# Mutating a nanobody against a CSD domain-containing protein

The target was a CSD domain-containing protein.

Target sequence: MPTGTIARLLIDKGFGFIRDESGIEHFFHRSAVRGAVFELLREGQRVEFTSEDSTKGPRAGDVRLIES

Starting nanobody: QVQLVESGGGLVQPGGSLRLSCVASGFTSIRNSYVELGWFRQAPGKEREGLSRIDEDNPSETSYSDSVKGRFTISRDNAKNTVYLQMNSLKPEDTAVYYCARTVYRYGSTPDIDYWGQGTQVTVSS

The two are predicted to dock like this:
Amino acid sequence: MPTGTIARLLIDKGFGFIRDESGIEHFFHRSAVRGAVFELLREGQRVEFTSEDSTKGPRAGDVRLIES
Amino acid sequence: QVQLVESGGGLVQPGGSLRLSCVASGFTSIRNSYVELGWFRQAPGKEREGLSRIDEDNPSETSYSDSVKGRFTISRDNAKNTVYLQMNSLKPEDTAVYYCARTVYRYGSTPDIDYWGQGTQVTVSS
Repeated sequence: MPTGTIARLLIDKGFGFIRDESGIEHFFHRSAVRGAVFELLREGQRVEFTSEDSTKGPRAGDVRLIES
Repeated sequence: QVQLVESGGGLVQPGGSLRLSCVASGFTSIRNSYVELGWFRQAPGKEREGLSRIDEDNPSETSYSDSVKGRFTISRDNAKNTVYLQMNSLKPEDTAVYYCARTVYRYGSTPDIDYWGQGTQVTVSS
């Protein structure tokens, strides 16, 4: 399961980006968040996620907070 | 080269409808980005106001400002690289220049990239 850190979060627009341990960023939409409320997320939180390639780069799914 | 071209503006009576089109050309994929297409307007003497947006990849991911929710509908046709704004129940307060925009959001604090069309005039008057 890939892990990373929420690197950018645009709460009012409903999306964000995760930087994984290799330094690659993954886009995620609020609909991909599991077990947490998207609006309560903060930049710097650690997450696990699934990732798929797309024409615009990696997109994250099943985004879950780890370590709390 | 990147272009957005709006069309479909004009003069309409209160209560009427118009459909605006925005044709996008010259865009290439930008890696590790989120892209949205949107409609904005600017009335004389007022600041530019965001109206609606749509996800470039998922046309069901839309949102609307309170001022137009229920009256305006954004949609897109991926085969034609075209975004539409269906405007119903038009009021004199909707008179403005309407702009299409394409915004690229990227990782970290890099500046977002905004592309704007030239605008199309909508006038709602009896």

Every structure and every change in binding described here came from prediction, not from measurement.

## Y107P

In terms of predicted binding, Y107P made the nanobody inferior to the starting design. Binder Y107, in CDR3 (numbering is sequential along each chain), had rested against target F17 and E25, whereas the proline mutant could not be placed reliably on the target. Proline removes the aromatic ring and also restricts the backbone, and either effect could have been responsible. The starting design remained the template, meaning the best design so far and the one on which the next mutant was built.

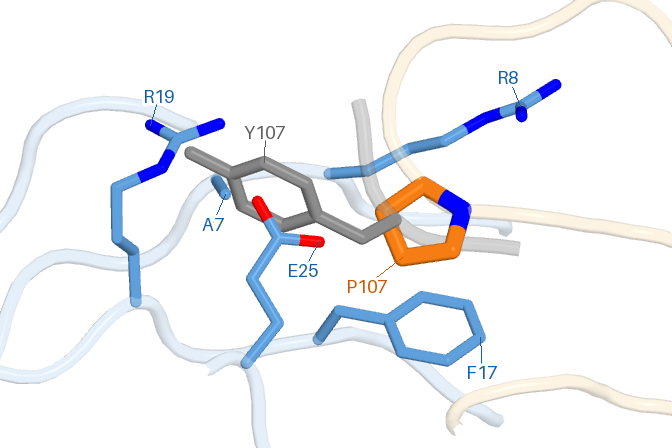
Y107P is shown near target R8, F17, R19 and E25, with the old side chain in gray, the new one in orange and target residues in blue. Here and below, any dashes link polar atoms that lie close in one sampled model; a bond that most other predictions lack is treated as absent in the text.

## I30N

When I30N was modeled, the complex was destabilized, and the mutation was dropped. Binder I30, in CDR1, had only grazed target K56, yet the mutant had no dependable binding geometry. So faint a contact does not explain the loss. One possibility is that a nonpolar side chain here helped shape the loop in a way that polar asparagine could not.

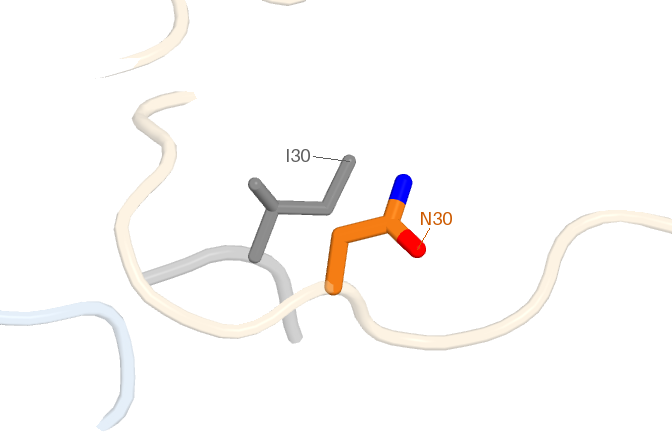
I30N is shown in close-up, with no target residue near enough to be drawn.

## D57T

With D57T present, the binder's hold on the target was predicted to loosen. Binder D57, in CDR2, had formed salt bridges with target K56 and R59, and the mutant's position on the target was uncertain. Threonine can make hydrogen bonds but has no negative charge to offer these basic side chains, so lost charge pairing was the likely cause. The template kept D57.

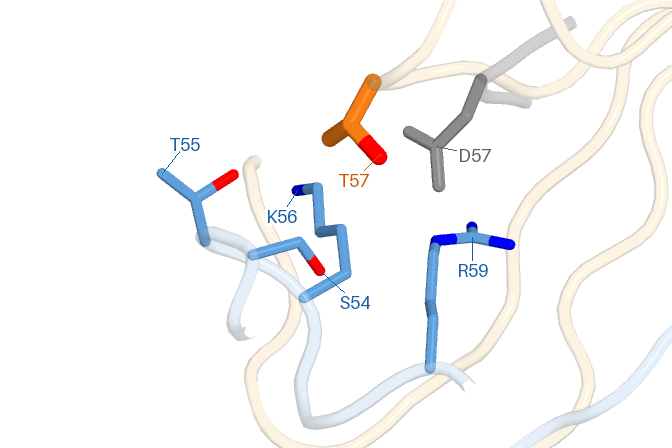
D57T is shown with target S54, T55, K56 and R59.

## N32D+Y105R

N32D+Y105R was flagged by the prediction as probably looser than the template, and was set aside. In CDR1, binder N32 had made a backbone-to-backbone hydrogen bond with target K56. In CDR3, binder Y105 had lain against target L10, K13 and F15 and hydrogen-bonded to that lysine.

No trustworthy arrangement emerged for the mutant. Arginine would have replaced a ring suited to nonpolar neighbors with a positive charge beside target K13, which seems unfavorable. Because the mutations came together, however, neither could be blamed alone.

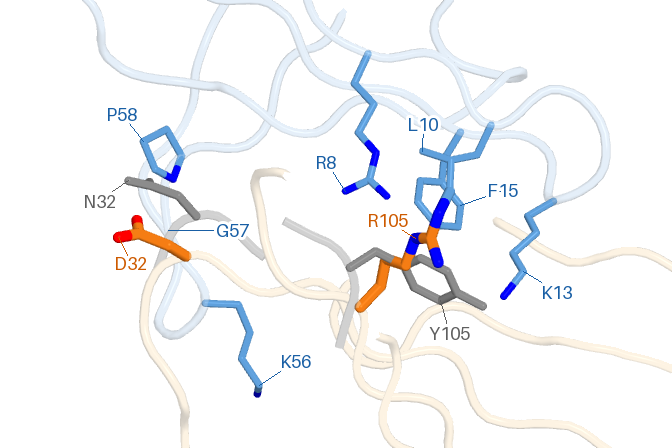
N32D+Y105R is shown with target residues including L10, K13, F15 and K56.

## E61G

E61G in the binder was expected to lower affinity for the target. Binder E61, in CDR2, had leaned on target H29 and formed a hydrogen bond with it, while the glycine mutant found no clear way to sit on the target. Glycine can supply neither side-chain interaction, and its flexibility may also have made the loop costlier to order. The template was unchanged.

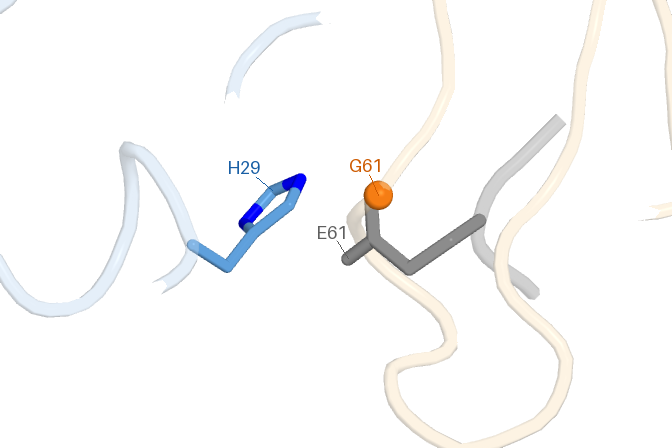
E61G is shown beside target H29.

## I30V

Swapping in I30V gave a stronger predicted binder, which became the new template. Binder I30 had brushed target K56, and the shorter valine made no lasting target contact at all. Other differences appeared in CDR3, where binder Y107 gained contact with target G57 and binder R106 lost its backbone hydrogen bond to target R8.

The benefit was therefore probably indirect, and the contacts did not establish its cause. Together with I30N, the result suggested that this position preferred a nonpolar side chain.

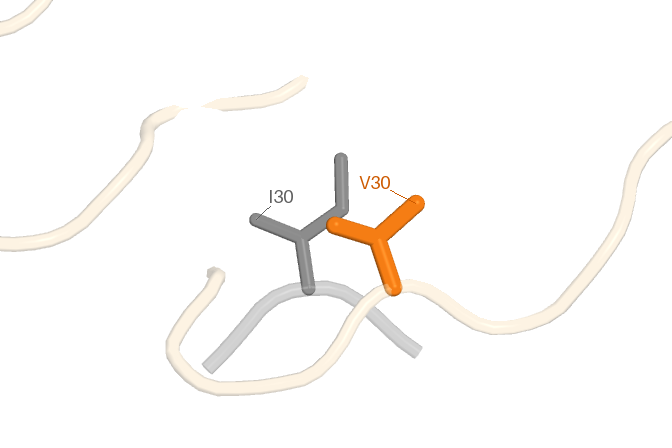
I30V is shown alone, as no target residue lies close enough to be drawn.

## Y107R

For binding the target, Y107R was predicted to be far inferior to the template, and it was discarded. In this template, binder Y107 nestled among target F17, E25, F27, G57 and P58 and hydrogen-bonded to the backbone of that proline. The mutant could not be positioned with any certainty.

Arginine might look like a good partner for target E25, but much of this site was aromatic or otherwise nonpolar. A possible salt bridge was presumably a poor exchange for the fit of a broad ring.

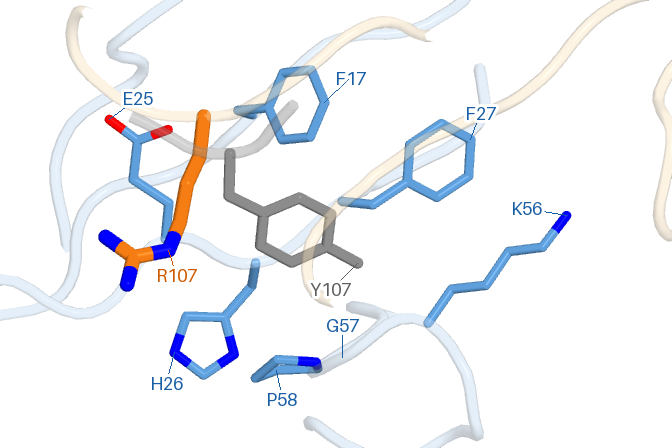
Y107R is shown among target F17, E25, F27, G57 and P58.

## E61S+Y107F+D112Q

Modeling E61S+Y107F+D112Q left the complex greatly destabilized, so the template stood. Binder E61 had by now been only lightly in touch with target H29 and S31. Binder Y107 had hydrogen-bonded to the backbone of target P58, and binder D112, in CDR3, had formed a salt bridge with target R8.

The mutant yielded no reliable structure of the complex. Serine shortened and neutralized position 61, phenylalanine removed the hydroxyl at 107, and glutamine removed the charge at 112. These losses may have added up, but their shares could not be separated.

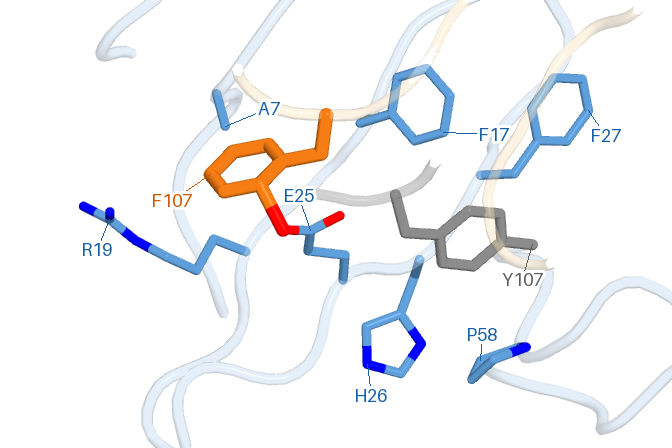
The Y107F mutation is shown with target F17, E25, F27 and P58.

## Y34W+E36L

Once Y34W+E36L was present, the modeled hold on the target loosened sharply, and neither CDR1 mutation was kept. Binder Y34 had sat against target F15 and F27, while binder E36 had skimmed target K13 and F15. Where the mutant would sit was unclear. Tryptophan may have been too bulky for the tyrosine's place, or leucine may have suited the neighborhood of a lysine less well than glutamate did.

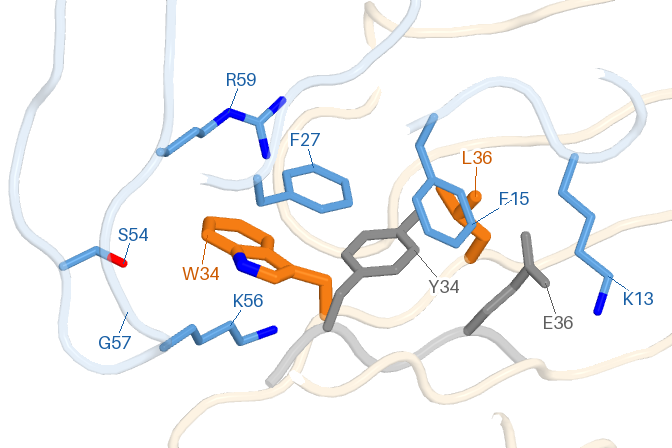
Y34W+E36L is shown with target residues including K13, F15 and F27.

## N32P+S33V

N32P+S33V was flagged as probably much tighter in the prediction, and this mutant became the template. Binder N32 and S33 had each made a backbone-to-backbone hydrogen bond with target K56. Proline, which has no backbone NH, gave up that bond and settled against target F17, E25, H26, F27 and P58. Binder V33 kept its bond, pressed against target K56 and added a backbone hydrogen bond to target R59.

The nanobody also shifted on the target. Binder F27 gained a backbone hydrogen bond to target K56, and the backbone of binder S29 paired with those of target T55 and G57. Binder Y107, meanwhile, lost its contacts with target G57 and P58. New nonpolar contact and backbone pairing plausibly outweighed the losses, although the credit belonged to the pair of mutations.

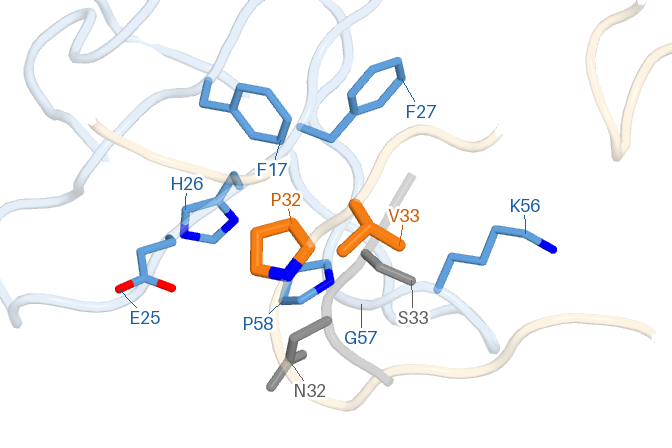
N32P+S33V is shown with target F17, E25, H26, F27, K56 and P58.

## T28S+R31K

T28S+R31K was expected to reduce affinity, and was not carried forward. Both CDR1 mutations were conservative. Binder residue 28 made only glancing contact with target T55 before and after, and binder K31 preserved the salt bridge that R31 had made with target E25.

The visible loss was next door, in the backbone hydrogen bond from binder F27 to target K56. Similar side chains may thus have kept their own contacts while subtly disturbing the loop around them.

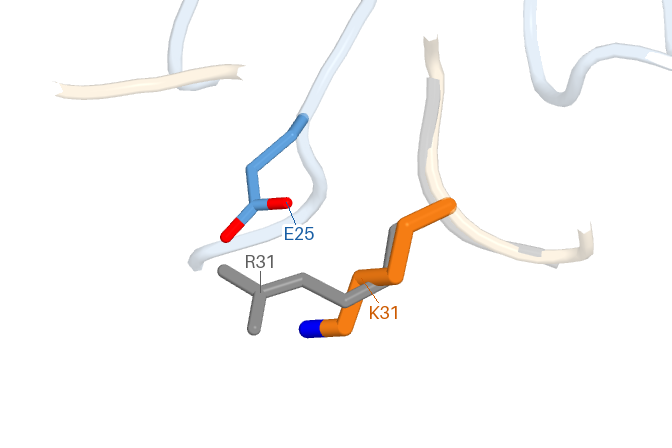
The R31K mutation is shown beside target E25.

## G108Y+D112E

With G108Y+D112E swapped in, the nanobody ended up a far weaker predicted binder, and the template stayed as it was. In CDR3, binder Y108 only grazed target R8, as the glycine had. Binder E112 lost the aspartate's salt bridge to target R8 and found no stable partner on the target.

Elsewhere, binder Y107 gained hydrogen bonds to target R8 and R19, and binder S29 met target K56. That lysine, however, lost its hydrogen bond with binder F27 and its close packing with binder D57. Glutamate has the same charge as aspartate but is longer, so poor geometry at 112 was a plausible cause, though this mutant did not isolate it.

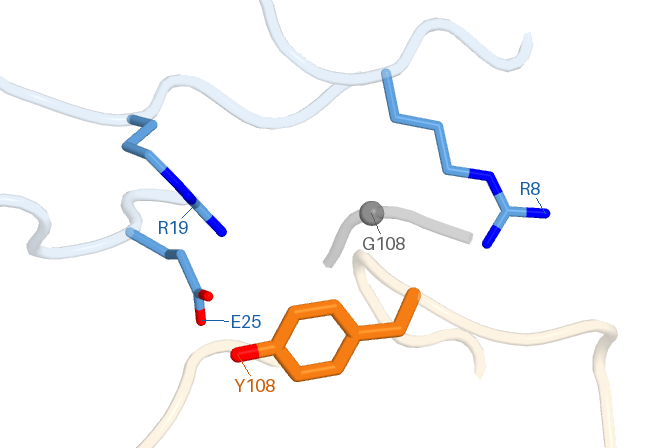
The G108Y mutation is shown with target R8, R19 and E25.

## P32N+G108Y+D114T

In terms of computed binding, P32N+G108Y+D114T was superior to the template and replaced it. Restoring binder N32 surrendered the proline's packing and recovered the backbone hydrogen bond with target K56. Binder Y108 now lay against target I24 and E25, with hydrogen bonds to the latter involving the backbone of each partner. Binder position 114, in CDR3, had no persistent target contact as either aspartate or threonine.

The nanobody shifted again, losing the backbone hydrogen bonds made by its F27 and S29. In return, binder R31 gained a salt bridge with target D53 and a hydrogen bond to the backbone of target S54, and binder Y34 reached target H29. No single mutation could be credited. Still, the tyrosine that had been nearly idle in the previous mutant was well engaged here, suggesting that its value depended on the surrounding residues.

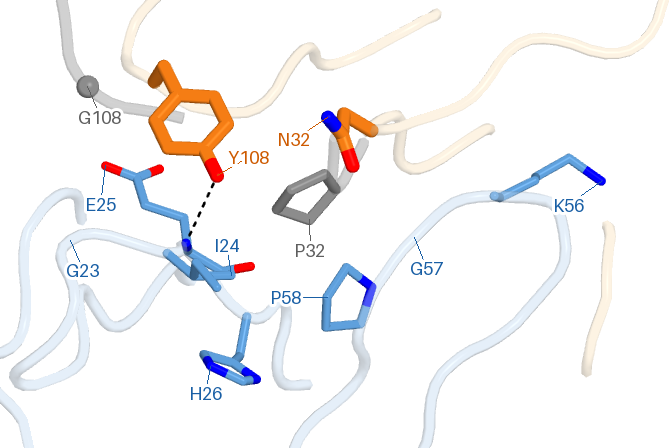
The P32N and G108Y mutations are shown with target residues including I24, E25 and K56.

## Y107F+D112Q

When Y107F+D112Q was modeled, the complex became less stable, and the pair was rejected. Binder F107 still rested on target F17, E25 and F27, but lost the tyrosine's contacts with target G57 and P58, including the hydrogen bond. Binder Q112 made no lasting contact in place of the salt bridge with target R8. Binder R106 regained a backbone hydrogen bond to that arginine, apparently without making up the difference. The missing hydroxyl, the missing charge or both could have accounted for the result.

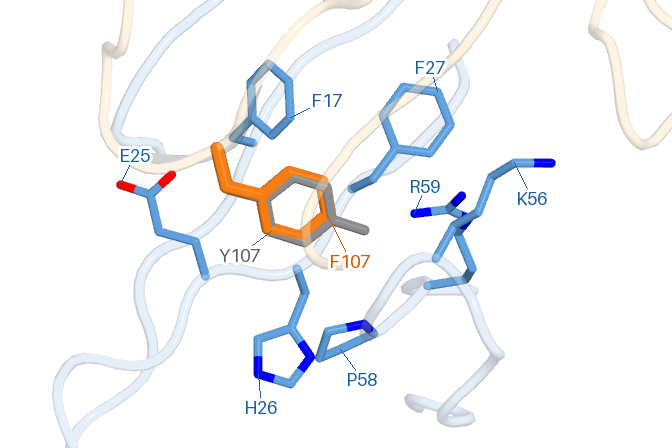
The Y107F mutation is shown among target F17, E25, F27 and P58.

## D112G

With D112G in place, the binder's grip was predicted to slacken greatly. Binder D112 had paired with target R8, and without it no convincing placement was found. This mutant changed position 112 alone, so it gave the clearest evidence that the aspartate mattered. The salt bridge was the likely reason, although glycine may also have unsettled CDR3. The template retained D112.

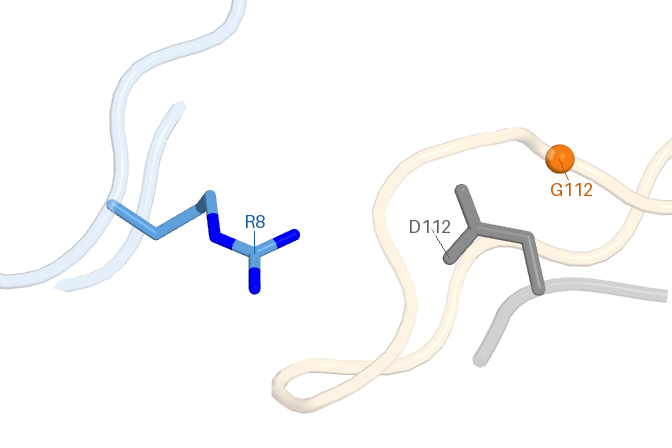
D112G is shown beside target R8.

## N32S+E61Y+Y108G

The prediction flagged N32S+E61Y+Y108G as probably far looser than the template, which was kept. Binder S32 only brushed target K56, where asparagine had made a backbone hydrogen bond. Binder Y61 lay against target H29 and R30 but lacked the glutamate's hydrogen bond to target S31. Binder G108 retained a backbone hydrogen bond to target E25 while losing the ring's contact with target I24 and E25.

Binder R31 also let go of target D53 and S54, and binder V33 lost its backbone pairing with target K56. New contacts from binder V33 to target F27 and R59, and from binder E36 to target K13, evidently did not compensate. With losses in every CDR, no one mutation could be singled out.

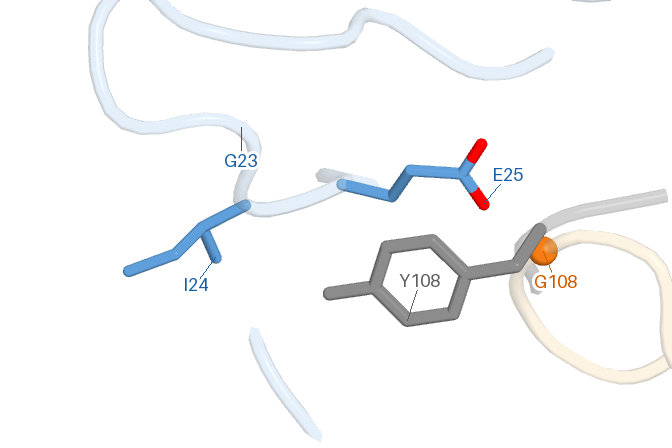
The Y108G mutation is shown with target G23, I24 and E25.

## The final design and what the target favored

The best design overall was the template produced by P32N+G108Y+D114T. Since position 32 had returned to asparagine, it differed from the start by I30V+S33V+G108Y+D114T. It was predicted to bind far better than the starting nanobody, and its interface was modeled with confidence.

Final sequence: QVQLVESGGGLVQPGGSLRLSCVASGFTSVRNVYVELGWFRQAPGKEREGLSRIDEDNPSETSYSDSVKGRFTISRDNAKNTVYLQMNSLKPEDTAVYYCARTVYRYYSTPDITYWGQGTQVTVSS

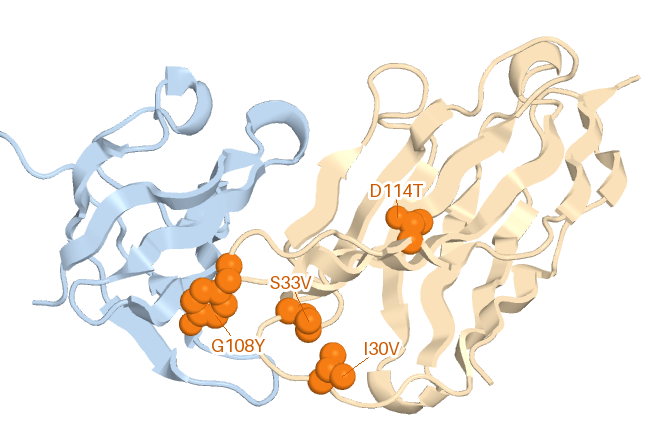
The whole final complex is shown with the target in pale blue, the binder in pale orange and the side chains that differ from the start as orange spheres.

The predictions favored tyrosines over the target's exposed strands. Binder Y34 covered target F15, F27 and H29, binder Y105 covered target L10, K13 and F15, and binder Y108 covered target I24 and E25. Binder Y107 combined a ring against target F17 and F27 with a hydrogen bond to the backbone of target P58.

Around these rings, they favored acidic side chains facing basic ones: binder D112 with target R8, and binder D55, E56 and D57 with the target's K56 and R59 patch. Binder E61 served target H29 and S31, while binder R31 supplied a positive charge for target D53. In CDR1, the preferred arrangement paired the backbone of binder residues 32 and 33 with target K56, set binder V33 and V35 against that lysine, and kept a small nonpolar residue at binder position 30.

The clearest things to avoid in the binder, each predicted to weaken binding on its own, were proline or arginine at 107, glycine at 61 or 112, threonine at 57 and asparagine at 30. Even mild-looking mutations such as Y107F, D112E, Y34W and R31K appeared only in weaker predicted binders, although always alongside other changes, so the case against each was less certain.